# Minibinder design against a thioredoxin-like protein

The target is a thioredoxin-like fold domain-containing protein from a Planctomycetia bacterium.

Target sequence: MGRDNIKIDVLFLMRKSCTMCQDVLVKLTPYMENKVNIDFQIVDLDDKKSNYDKKNCAITPAIWVNDKMWYAGSVNMNRFEEKINQLINLE

Starting binder: PSIEEEVKALFKTLFMAVEEMDDEEEVKDVLKTVFKKMKEMGVSPEQMLKGFKKVYKENPDVDKEKLKKLLSENPDDEYKDFAFALLDFLKNQ

Folding the sequences together gives this model.
Amino acid sequence: MGRDNIKIDVLFLMRKSCTMCQDVLVKLTPYMENKVNIDFQIVDLDDKKSNYDKKNCAITPAIWVNDKMWYAGSVNMNRFEEKINQLINLE
Amino acid sequence: PSIEEEVKALFKTLFMAVEEMDDEEEVKDVLKTVFKKMKEMGVSPEQMLKGFKKVYKENPDVDKEKLKKLLSENPDDEYKDFAFALLDFLKNQ
């Protein structure tokens, strides 16, 4: 259980005008901050200065984990946490 | 961005979901979001189909049977005209 070198890249795509994005982010941020093996990136699709990969995704909120799309449009936080925990345990 | 470009971007997002997401209910939620956004934009079924055809032509490897199943299993009454237009097109491919 203590393999801290496992890295999970989580990308959260959002827009400031997206109220559902803020609701998800409020729940997501505390979960991500407690995990040392997660690299969490928040990308605003309307930020023209951003150099991050926006995945050619037109829907927010959206989540990619290790470059695989997990959610677009809505996010089930309980299921997301289960899937993350399963991923950590696979090593 | 034009209405056509936004419709195409929404369908490109749906095609990624169909390809990458394992949970069928989550893919259905993406489809509902795509349809909802197009209704909010005032997109007609004809405008929607035009954009879909362009994305479909650009993505020859898309799982056509998964798309047909997705469309046939979840037409909300509100989005029934969209779902039928796409399903009718796909059945003739």

All structures and outcomes here are computed predictions, not measurements.

## 1. A17N/E20D

In binder helix 1, A17 grazes target M69, while E20 packs against M69 and hydrogen-bonds to its backbone. The variant ranks far worse and has no reliable pose. Aspartate may be too short to reach the backbone, or asparagine too polar beside M69.

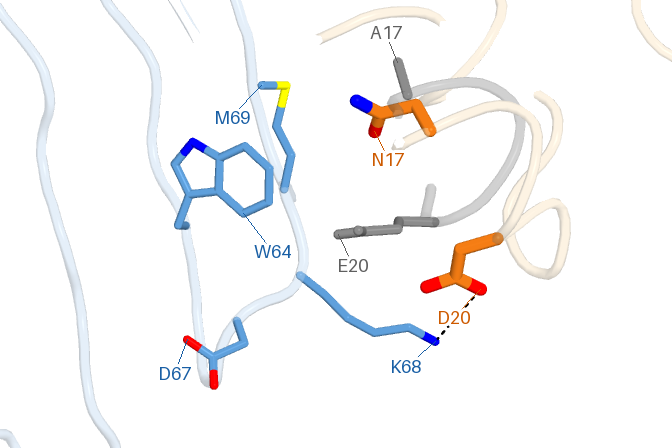
A17N/E20D near target W64, K68 and M69, with old side chains in gray, new ones in orange and target residues in blue. In every panel, a dashed line is a polar contact in that particular model; the discussion ignores those that don't recur across predictions.

## 2. D29E

D29, in binder helix 2, only brushes target S74. The substitution is predicted to improve binding, and the variant becomes the template. E29 touches S74 just as lightly, and binder E26 loses a hydrogen bond to target Y71, so the contacts do not explain the gain.

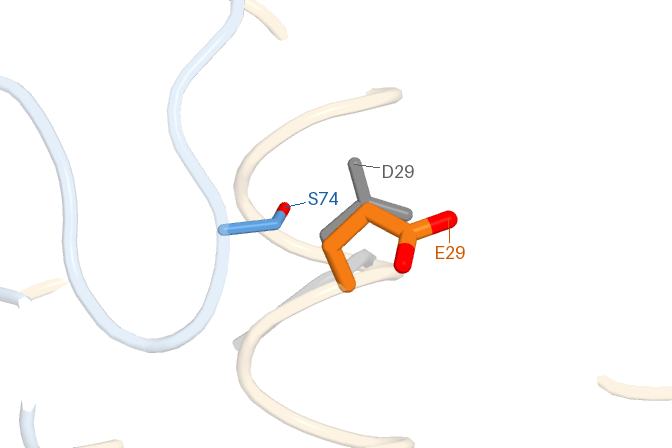
D29E beside target S74.

## 3. M16W/A17L

In the template's helix 1, M16 lightly touches target K55, N56, C57, W64 and M69, and A17 rests against M69. Predicted binding is much weaker, with no dependable pose. Both replacements are larger, and either could hold the helix away from the target.

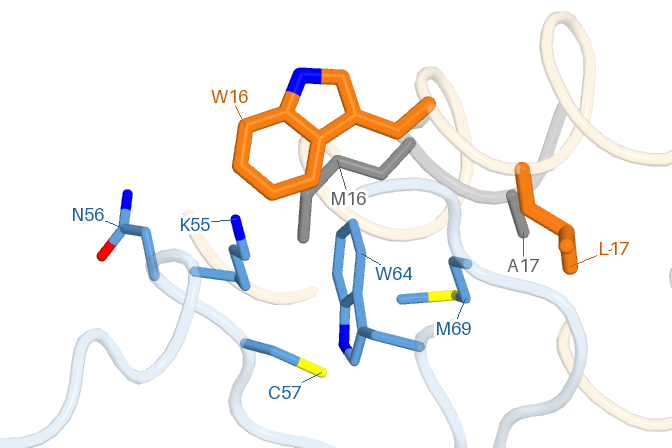
M16W/A17L near target C57, W64 and M69.

## 4. A9R/A17R

Both alanines lie in binder helix 1, A9 skimming target A58 and A17 packing on target M69. The pair is predicted to be strongly deleterious, and the binder's placement becomes uncertain. Long, charged arginines may fit poorly where only methyl groups sat.

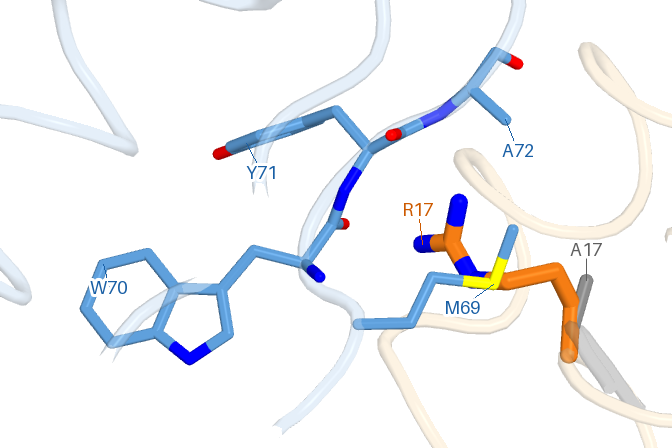
A17R, overlaid on the template's pose, near target M69, W70, Y71 and A72.

## 5. M21E/T33M

Binder loop residue M21 lies against target M69, and T33 of helix 2 against target I59 and G73. This variant ranks far below the template and yields no trustworthy complex. Glutamate puts charge at a hydrophobic contact, while methionine may crowd the snug site beside G73; their effects cannot be separated.

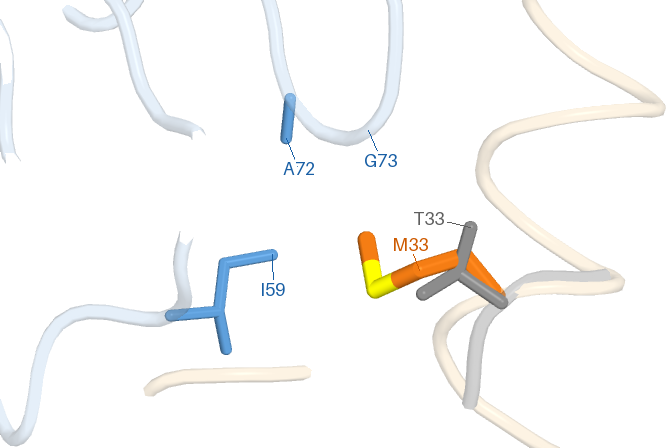
T33M near target I59, A72 and G73.

## 6. L10G/V30E

L10 in binder helix 1 packs on target I59, and V30 in helix 2 on target A72. Predicted affinity is much lower, and no convincing pose emerges. Losing hydrophobic packing on both helices is a plausible cause, and glycine also tends to destabilize helices.

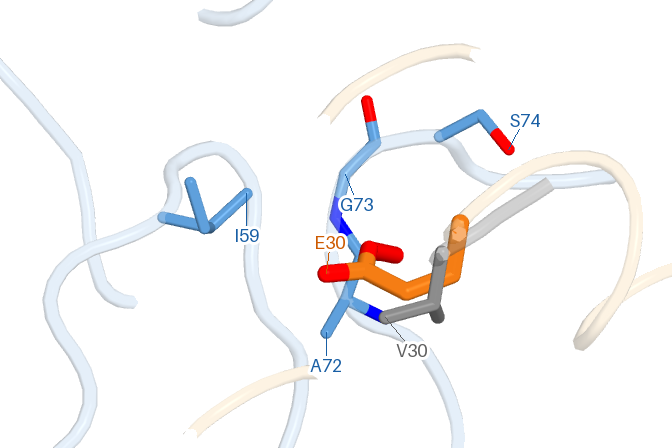
V30E near target I59, A72, G73 and S74.

## 7. M21I/E26D

Binder M21 contacts target M69, and E26 in helix 2 lies against target Y71. The variant ranks better and becomes the template.

I21 now packs on target W70 as well as M69, D26 retains the Y71 contact, and binder E29 gains a hydrogen bond to target S74. Broader hydrophobic coverage of the target strand may help, although neither substitution is tested alone.

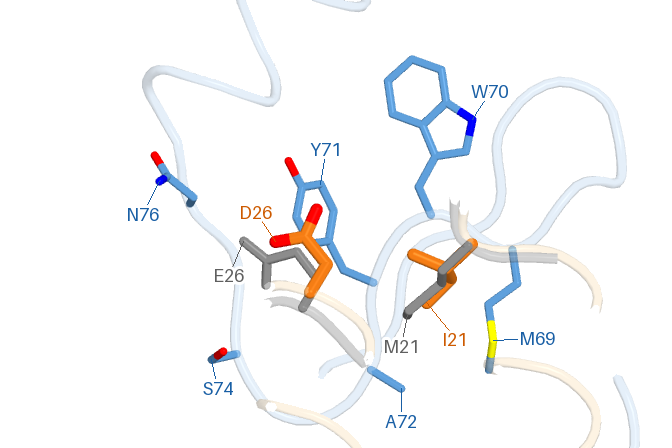
M21I/E26D near target M69, W70, Y71 and S74.

## 8. A9F

Binder A9 has only a glancing contact with A58, in a target loop. Phenylalanine is predicted to impair binding severely. F9 packs against target N56, C57 and A58, so more contact is not necessarily better. The ring may disturb how helix 1 sits against this loop.

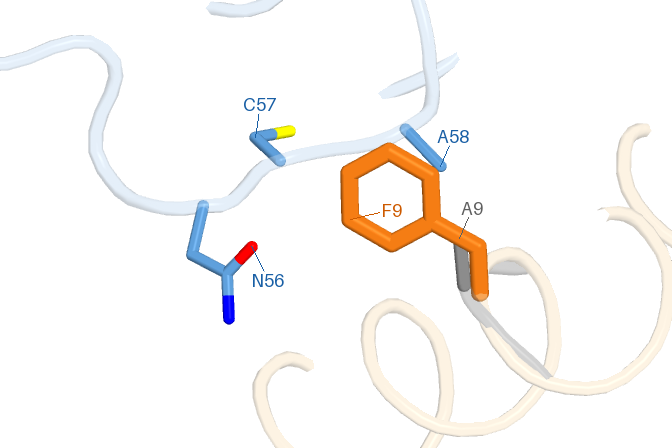
A9F beside target N56, C57 and A58.

## 9. E20K

Binder E20 packs on target M69 and hydrogen-bonds to its backbone. With lysine here, predicted binding is far weaker.

K20 rests on target W64 instead and loses both interactions with M69. The salt bridge from binder D22 to target K68 also disappears. Lysine cannot accept a hydrogen bond as glutamate can, and its positive charge is probably unwelcome near K68.

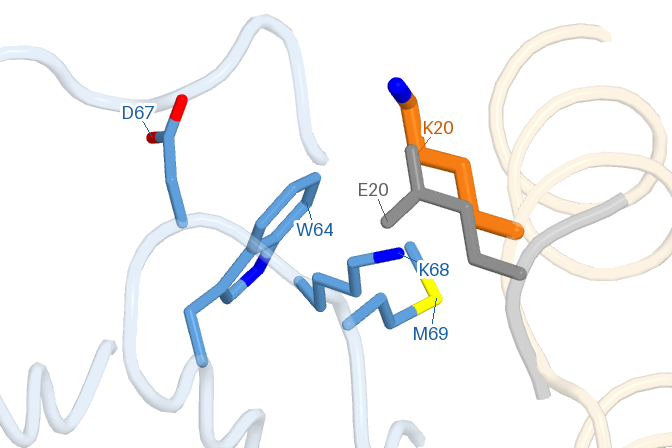
E20K near target W64, D67, K68 and M69.

## 10. L10Q/T13P

Binder L10 and T13 both pack on target I59, and T13 hydrogen-bonds to the backbone of target A58. The variant ranks far worse, without a well-defined pose. Proline lacks threonine's hydroxyl and may kink helix 1, while glutamine makes a greasy contact polar.

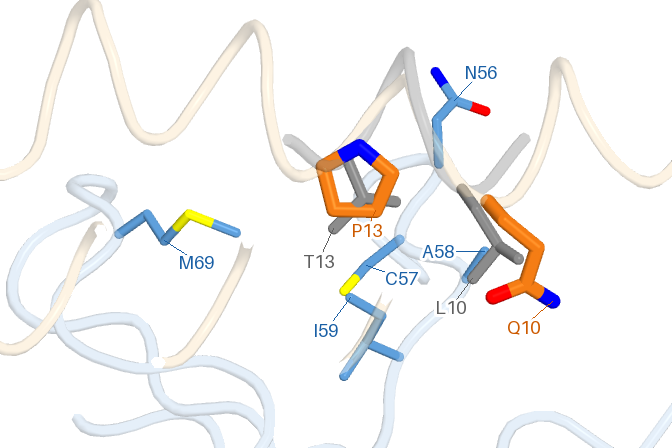
L10Q/T13P, overlaid on the template's pose, near target C57, A58 and I59.

## 11. M16Y/V30L

Binder M16 now rests on target C57, and V30 on target A72. Together the substitutions are predicted to be highly deleterious, leaving the pose unresolved. Both add bulk, so crowding is plausible. Tyrosine echoes the earlier tryptophan at position 16, but neither aromatic appears without a second substitution.

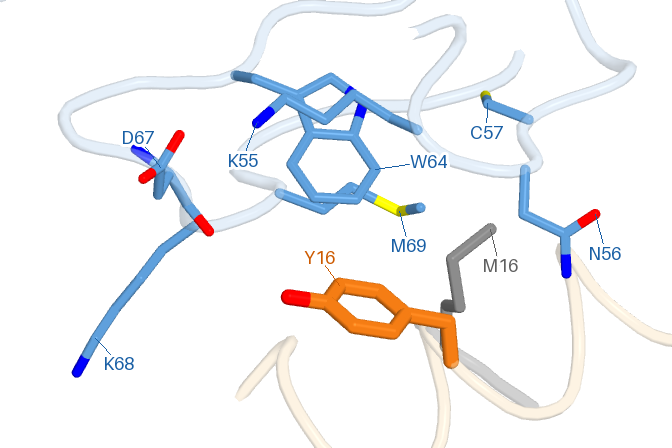
M16Y near target C57, W64 and M69.

## 12. A9R/P45L

Binder A9 grazes target A58, whereas P45, in helix 3, has no persistent contact with the target. Predicted affinity is lower.

R9 packs on A58 and hydrogen-bonds to the target C57 backbone, but also approaches the positively charged target R15. Binder L10 and E20 gain packing on target A58 and K68, respectively. Charge repulsion may outweigh these additions, though L45, still without a steady contact, could act through the fold.

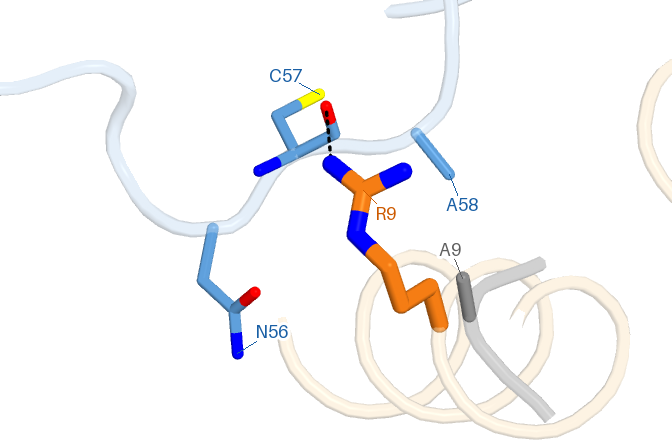
A9R beside target N56, C57 and A58.

## 13. A17F/E20V

Binder A17 and E20 both pack on target M69, with E20 also bonding to its backbone. Predicted binding is much weaker, and no pose is reliable. Valine's side chain cannot form that hydrogen bond, and phenylalanine may overfill alanine's space.

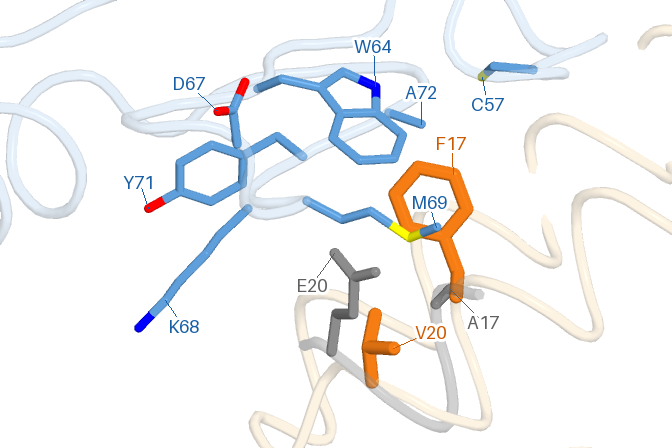
A17F/E20V near target W64, K68, M69 and Y71.

## 14. A17G/I21K

Binder A17 touches target M69, and I21 spans target M69 and W70. This variant ranks far worse and lacks a settled pose. Glycine removes a packing methyl group and may loosen the helix, while lysine brings charge to a hydrophobic patch. Either could be responsible.

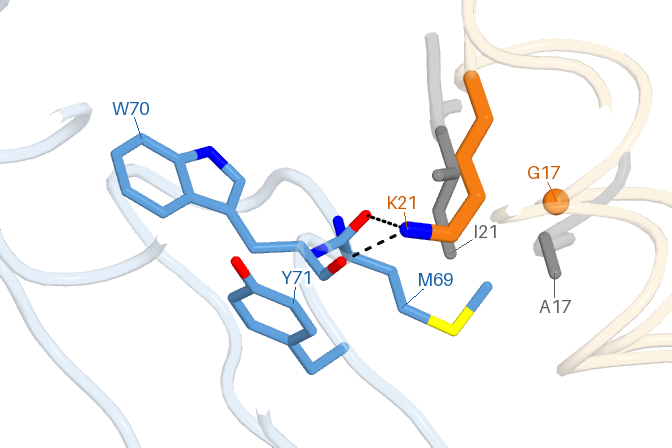
A17G/I21K near target M69, W70 and Y71.

## 15. I21L

Here binder I21, which packs on target M69 and W70, is exchanged for its isomer. The substitution is predicted to impair binding greatly.

L21 keeps both partners, but binder D26 stops packing on target Y71. The different branching may shift the loop and the start of helix 2, although the contacts hardly explain so large an effect.

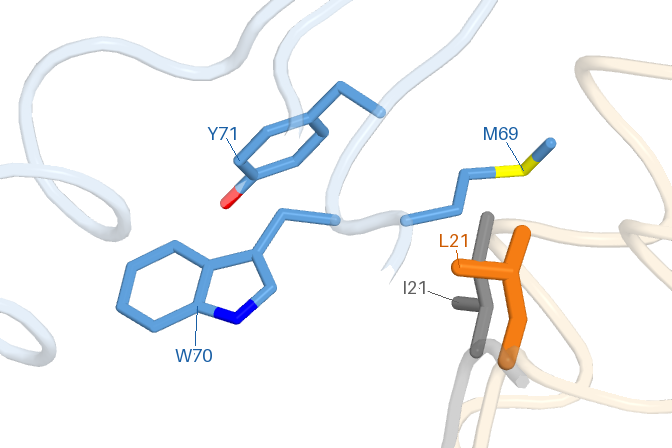
I21L near target M69, W70 and Y71.

## 16. E20Q/D23Y

Binder E20 packs on target M69 and bonds to its backbone, while loop residue D23 forms a salt bridge with R79 on a target helix. Predicted binding is stronger, and the variant becomes the template.

Q20 preserves both M69 interactions and adds packing on target W64. Y23 trades the salt bridge for packing against R79, and binder D22 gains a bridge to target K83. Glutamine keeps glutamate's reach and hydrogen-bonding ability, and aromatic rings often pair well with arginine, so either substitution may contribute.

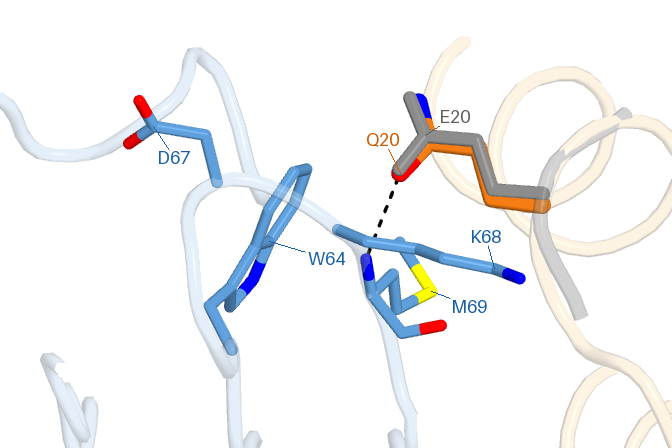
E20Q near target W64, D67, K68 and M69.

## The final design

The best design is variant 16, carrying E20Q, M21I, D23Y, E26D and D29E. It ranks far better than the starting binder, and its interface is predicted with confidence.

Final sequence: PSIEEEVKALFKTLFMAVEQIDYEEDVKEVLKTVFKKMKEMGVSPEQMLKGFKKVYKENPDVDKEKLKKLLSENPDDEYKDFAFALLDFLKNQ

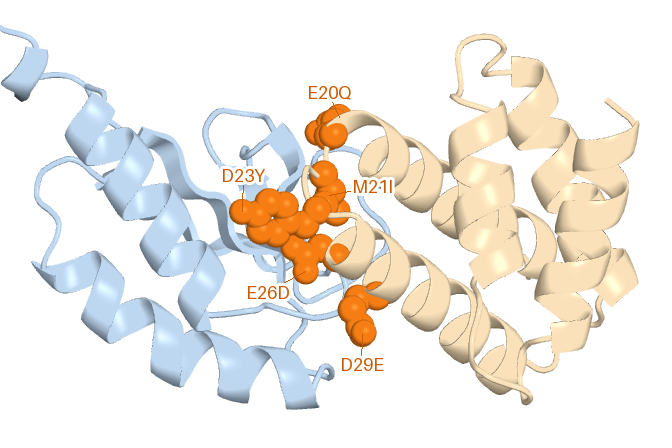
The final complex, with the target in pale blue, the binder in pale orange and side chains that differ from the start as orange spheres.

## What the predictions favor

The predictions favor closely fitted packing along the target's M69–A72 strand and around its I59. On the binder, L10 and T33 cover I59, T13 bonds to the A58 backbone, M16 meets W64 and M69, and V30 meets A72. Beside target M69, alanine is the preferred residue at binder position 17, although every replacement comes with another substitution.

Binder position 20 suits a side chain that can hydrogen-bond to the M69 backbone, such as glutamine or glutamate. Position 21 suits a hydrophobic residue, with isoleucine strongly preferred to leucine.

At the rim, acidic binder residues complement the target's basic ones: D22 pairs with K68 and K83, and E25 and D26 with R79. Binder Y23 also packs on R79, D26 on target Y71, and E29 on target S74.

The clearest things to avoid in the binder are phenylalanine at position 9, lysine at 20 and leucine at 21. Paired substitutions also argue, less directly, against extra bulk, new charge, glycine or proline in the packed center of the interface.